The target was bacterial translation initiation factor IF-1, a small protein that helps the ribosome begin protein synthesis, here from a candidate-phylum bacterium. The site spanned several of its strands and the adjoining loops, where hydrophobic side chains lay among charged ones.

Target sequence: MNKKLSRNSNTSNRRRKPASYDKKEDKVYFEGVVTETLPSVRFKVKIDRKNLEPLILECQTKSILKVKKVKIIKGDFVTVEVDLEDLSKGLIVKRN

The binder was a nanobody of 112 residues, starting as: EVQLVESGGGLVQAGGSLRLSCVASGINYEMSLIAWYRQPPGNERDWVATIYKTITAYADSVKGRFTVSRDNAKNTLYLQMNSLEPEDTATYYCWDFFLDIWGQGTLVTVSS

All structures and binding changes here were computed, not measured in the lab. Numbering runs sequentially along each chain rather than by an antibody scheme.

At the start, all three binding loops, CDR1 to CDR3, touched the target, as did framework residue W47. Each mutant was made from the best design so far, called the reference, and replaced it only if predicted to bind better.

## Mutant 1: position 50

The binder was altered by T to F at position 50, and its predicted grip loosened greatly. In CDR2, T50 had rested against target L84 and hydrogen-bonded to its backbone. The mutant could not be placed reliably, perhaps because phenylalanine is much bulkier and lacks the hydroxyl for that bond.

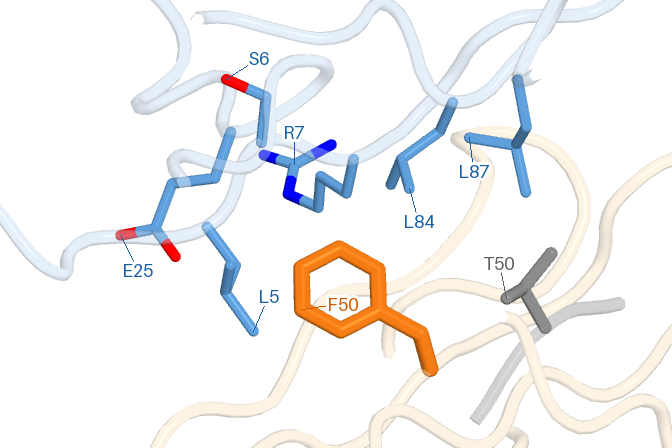
T to F at position 50, with the old side chain gray, the new one orange, and target residues including R7, L84 and L87 blue. The close-ups each come from a single predicted structure, whose polar contacts are dashed; the text counts only contacts that most of the models share.

## Mutant 2: position 50

With T to R at position 50, computed affinity declined steeply, and no dependable binding geometry emerged. Arginine can donate hydrogen bonds, but it is long and charged. Together with phenylalanine, it suggested that the space beside target L84 suited a small side chain.

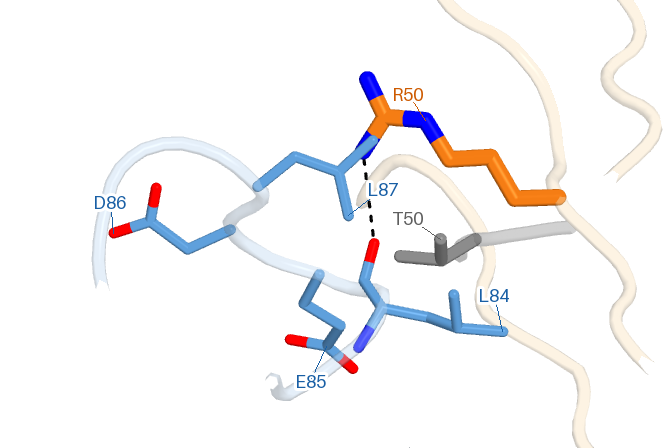
T to R at position 50, beside target L84, E85, D86 and L87.

## Mutant 3: positions 31 and 33

With M to L at position 31 and L to G at position 33, the modelled interaction suffered badly. In CDR1, the M31 backbone had hydrogen-bonded to target R49, while L33 lay against target L84 and L87. Glycine removes that hydrophobic side chain and adds flexibility, a plausible cost, but the complex was uncertain and neither substitution was tested alone.

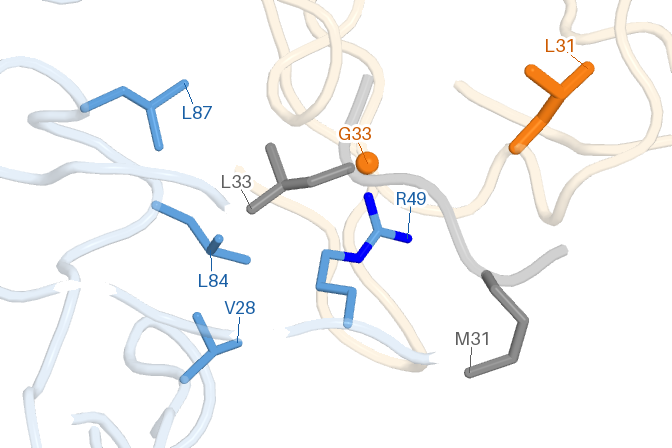
M to L at position 31 and L to G at position 33, laid onto the reference pose near target V28, R49, L84 and L87.

## Mutant 4: positions 52 and 100

Introducing Y to V at position 52 and D to L at position 100 decreased predicted affinity. Y52 in CDR2 had covered target V28 and F30, whereas valine touched target L84. In CDR3, leucine reached target L55 where aspartate had made no lasting contact. The binder shifted, and its I55 left target L84. The new contacts apparently did not repay the losses.

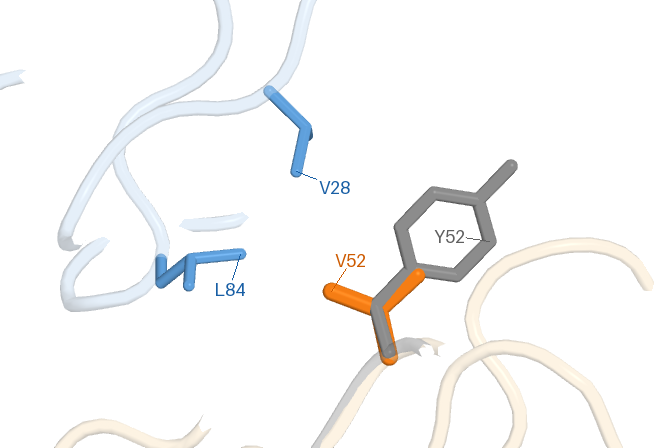
Y to V at position 52, with the old binder laid onto the new pose near target V28 and L84.

## Mutant 5: positions 50, 55 and 98

A mutant combining T to P at position 50, I to E at position 55 and F to R at position 98 was expected to bind far worse. Binder T50 and I55 had contacted target L84, and binder F98 had met target F30, R49 and L55. No trustworthy arrangement remained. Proline's missing hydroxyl, a charge beside target L84, or repulsion from target R49 could each have contributed.

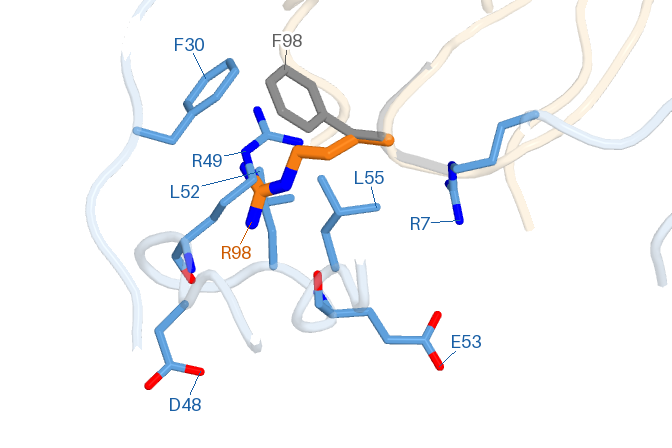
F to R at position 98, laid onto the reference pose near target F30, R49 and L55.

## Mutant 6: positions 35, 56 and 97

The binder received A to D at position 35, T to S at position 56 and F to Q at position 97, and its modelled hold weakened sharply. Binder A35 and T56 had only grazed target L87 and D26, respectively, while F97 in CDR3 leaned on target L55 and L87. Added polarity near these leucines may have hurt, though the structure was too uncertain to tell.

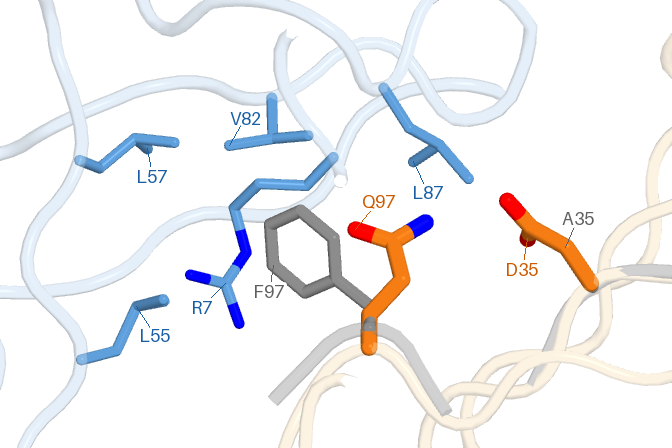
F to Q at position 97 and A to D at position 35, near target L55, L57, V82 and L87.

## Mutant 7: positions 55 and 97

With I to K at position 55 and F to W at position 97, computed affinity improved, and this mutant became the reference. In CDR2, lysine traded isoleucine's contact with target L84 for a hydrogen bond to the backbone of target K27.

Tryptophan kept target L55 and L87 and also reached R7, F30, L57 and V82. It hydrogen-bonded to the backbone of target L87, while its own backbone bonded to target R7. A broad ring bearing an NH seemed well suited to this largely hydrophobic patch, but either substitution could have supplied the gain.

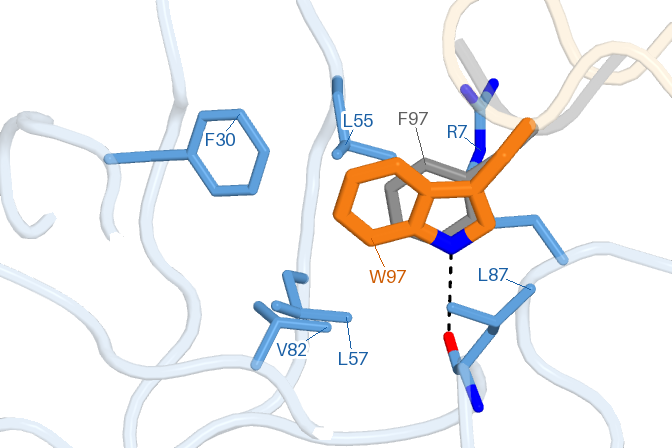
F to W at position 97, among target R7, F30, L55, L57, V82 and L87.

## Mutant 8: positions 27 and 97

With I to L at position 27 and W to F at position 97, the predicted interaction was essentially unaffected, so the reference stayed. Neither residue at binder position 27 engaged the target steadily. In a shifted pose, phenylalanine kept target L57, V82 and L87 and the bond to R7, but lost F30, L55 and the bond to L87. This tolerance hinted that binder K55 had contributed to the preceding gain.

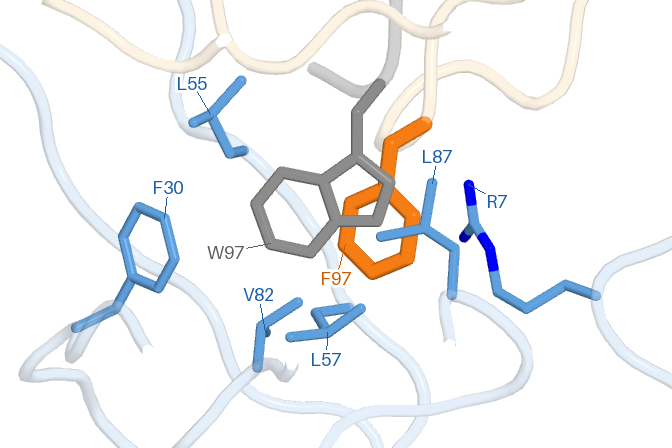
W to F at position 97, among target R7, F30, L55, L57, V82 and L87.

## Mutant 9: position 52

Introducing Y to L at position 52 lowered predicted affinity. The binder moved, and leucine retained target V28 but lost F30. Hydrophobicity alone seemed insufficient, since leucine, like valine earlier, did not span the surface that the flat ring had covered.

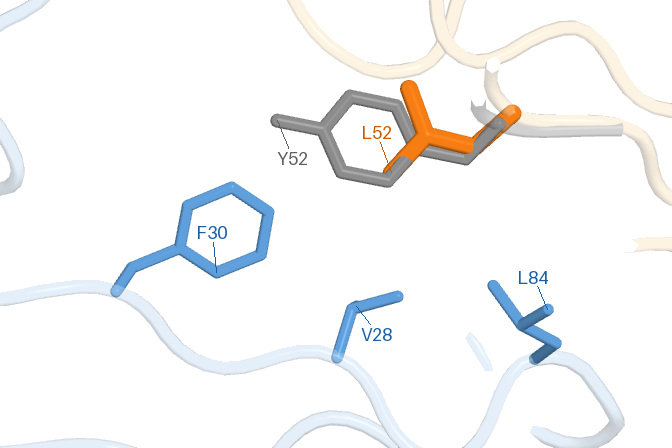
Y to L at position 52, near target V28, F30 and L84.

## Mutant 10: positions 52 and 98

The mutant with Y to K at position 52 and F to L at position 98 was expected to bind far worse than the reference. Both original rings had touched target F30, and no reliable complex was found without them. Stripping aromatic cover from that patch was a possible cause, though the two effects could not be separated.

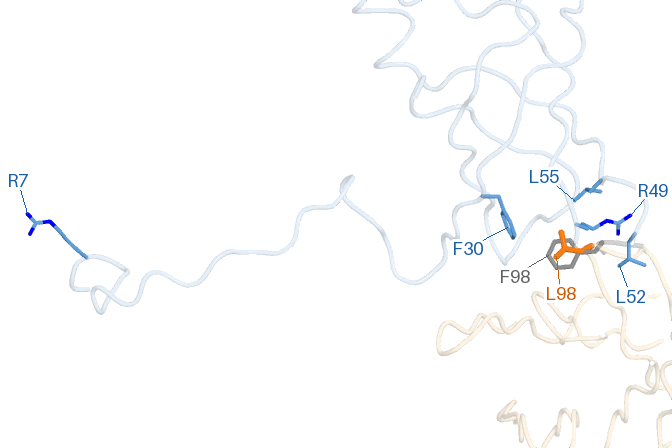
F to L at position 98, near target R7, F30, R49 and L55.

## Mutant 11: position 52

The binder was altered by Y to H at position 52, and its predicted grip stayed about the same. Histidine preserved contact with target V28 and F30, supporting the idea that an aromatic ring mattered here. As the pose adjusted, binder T50 reached target L87 and binder F98 reached target I47. The reference kept tyrosine.

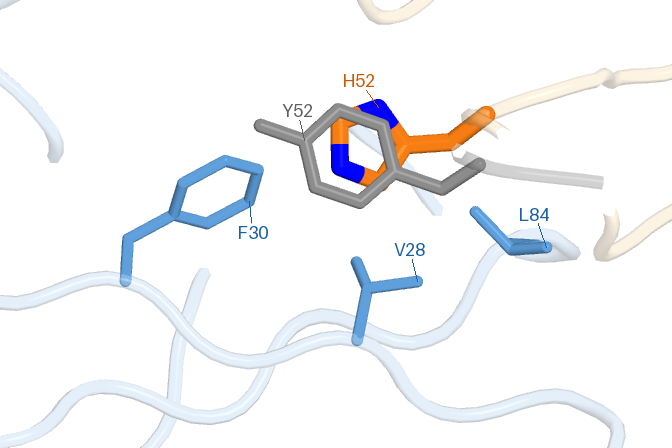
Y to H at position 52, near target V28, F30 and L84.

## Mutant 12: positions 95, 98 and 99

With W to Y at position 95, F to D at position 98 and L to T at position 99, computed affinity rose, and all three CDR3 substitutions were carried forward. Phenylalanine had lain against target F30, R49 and L55; aspartate instead formed a salt bridge with R49 and touched target L52. Tyrosine kept target L87 but gave up S6 and R7, and threonine lost leucine's faint contact with R7.

The pose also changed, so that binder K63 no longer sat near the like charge of target K23. Better charge pairing was thus a reasonable explanation.

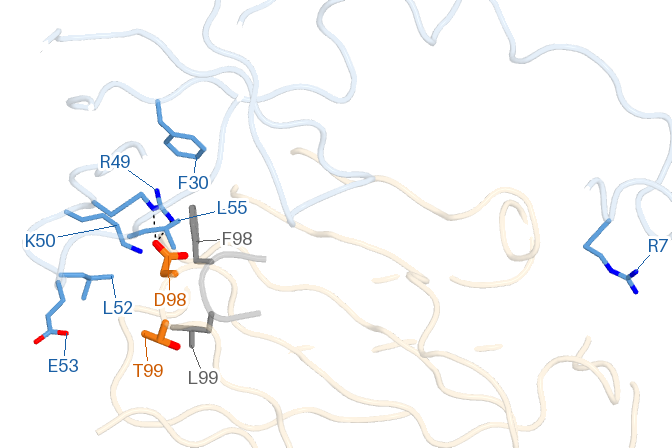
F to D at position 98 and L to T at position 99, near target R7, F30, R49, L52 and L55.

## Mutant 13: position 98

With D to F at position 98, the modelled interaction suffered. The restored ring contacted target F30 and R49, and its backbone hydrogen-bonded to R49, but the salt bridge was gone. This reversal isolated aspartate's contribution and suggested that pairing with the arginine's charge was worth more than covering it.

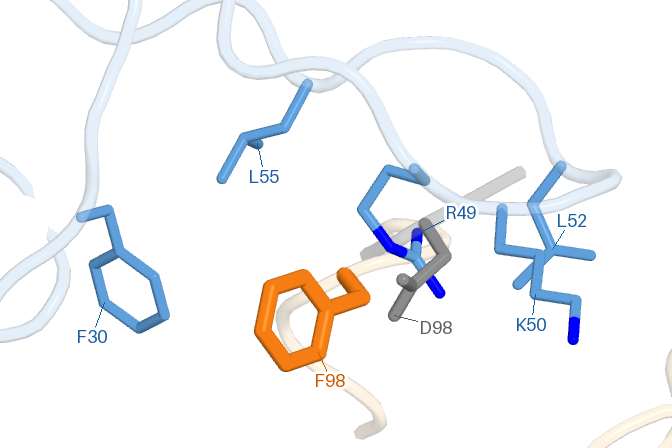
D to F at position 98, near target F30, R49, L52 and L55.

## Mutant 14: position 97

Introducing W to I at position 97 greatly decreased predicted affinity and left the binder's placement unresolved. Tryptophan had contacted target F30, L55, L57, V82 and L87. Because phenylalanine had been tolerated earlier, the likely problem was that a short, branched side chain could not fill the space of a ring.

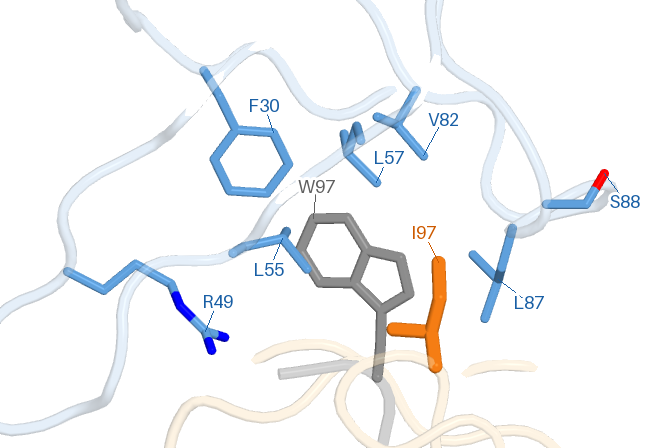
W to I at position 97, among target F30, L55, L57, V82 and L87.

## Mutant 15: position 32

The mutant with S to A at position 32 was expected to bind better, and became the reference. Both residues only brushed target R49, so local contacts did not explain the gain. The effect may have been indirect: the binder resettled, its M31 met target L52, and its W47 touched target L84 and hydrogen-bonded to that residue's backbone. Binder L33 meanwhile left target L84.

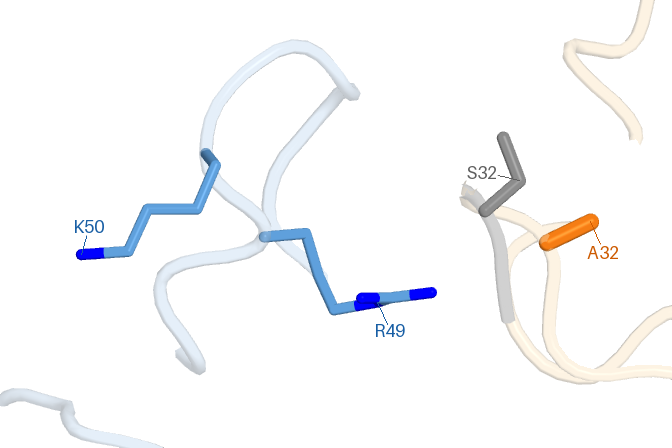
S to A at position 32, near target R49 and K50.

## Mutant 16: position 34

The binder was altered by I to V at position 34, and its predicted grip loosened. Neither side chain had a stable target contact, so the smaller one may have changed the internal support of CDR1. Binder L33 gained target F30, but binder W47 lost its hold on target L84, and binder Y52 lost a hydrogen bond to target R49.

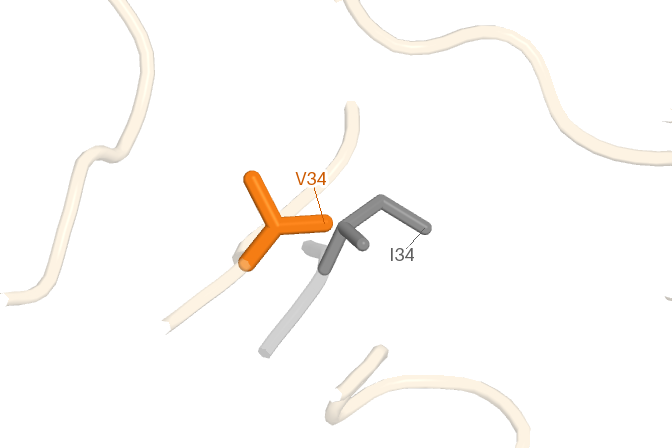
I to V at position 34, with no target residue close enough to be drawn.

## Mutant 17: positions 58 and 95

With Y to R at position 58 and Y to D at position 95, computed affinity fell steeply. Arginine lost a marginal contact with target Y21. Binder Y95 had hydrogen-bonded to target R7 and rested on target L87; aspartate formed a salt bridge with R7 but left L87.

The binder shifted, gaining contacts through its I27 and L33 but losing the hydrogen bonds from its M31 and W47 to target R49 and L84. A new salt bridge evidently did not guarantee a better interface.

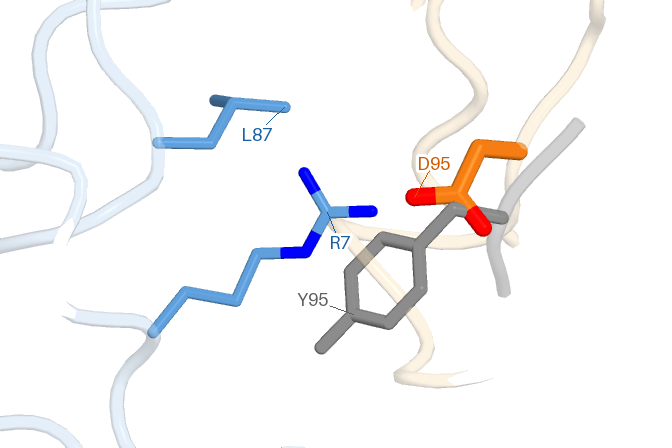
Y to D at position 95, near target R7 and L87.

## Mutant 18: positions 97 and 98

With W to F at position 97 and D to F at position 98, the predicted interaction suffered severely. Binder F97 retained only target L57, V82 and L87, while binder F98 touched target F30, R49 and L55 without a salt bridge. In the shifted complex, binder W47 and A57 left target L84. The loss exceeded that of mutant 13, hinting that tryptophan mattered here, although the reference had since changed.

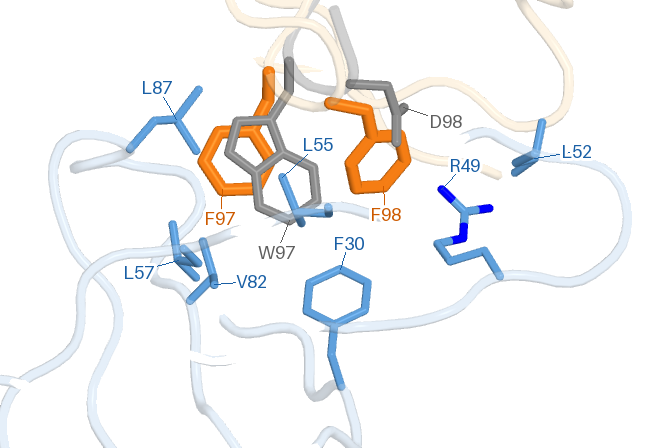
W to F at position 97 and D to F at position 98, among target F30, R49, L55, L57, V82 and L87.

## Mutant 19: position 28

Introducing N to T at position 28 reduced predicted affinity. N28 in CDR1 had rested on target L52, which threonine did not steadily reach. Binder M31 also lost that leucine, and binder W47 and Y52 lost their hydrogen bonds to the target, although binder L33 regained target L84. Asparagine may have helped seat the loop.

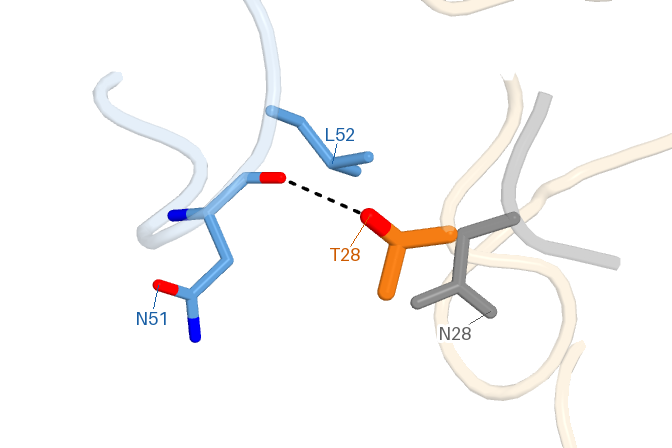
N to T at position 28, near target N51 and L52.

## The resulting design

Mutant 15 was the overall best, with a confidently modelled interface and far better predicted binding than the start. It carried S to A at position 32, I to K at position 55, W to Y at position 95, F to W at position 97, F to D at position 98 and L to T at position 99.

Final sequence: EVQLVESGGGLVQAGGSLRLSCVASGINYEMALIAWYRQPPGNERDWVATIYKTKTAYADSVKGRFTVSRDNAKNTLYLQMNSLEPEDTATYYCYDWDTDIWGQGTLVTVSS

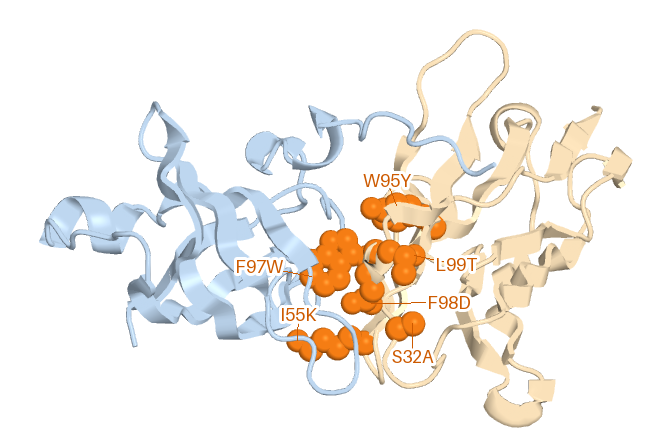
The final complex, with the target pale blue, the binder pale orange, and side chains that differ from the start as orange spheres.

The predictions favored a binder with an aromatic residue at 97, probably best tryptophan, against target F30, L55, L57, V82 and L87, and aspartate at 98 paired with target R49. They also favored tyrosine or histidine at 52 across target V28 and F30, and the small, hydrogen-bonding threonine at 50 beside target L84. Around this core, binder W47 held target L84, binder L33 and Y95 covered target L87, binder K55 bonded to the backbone of target K27, and binder N28 and M31 met target L52. Alanine at 32 and isoleucine at 34 were preferred despite little or no direct contact.

The predictions argued against bulky residues at binder position 50 and non-aromatic ones at 52 or 97. Less certainly, because those substitutions came in combinations, they also argued against glycine at 33, aspartate at 35 or 95, and a positive charge at 98.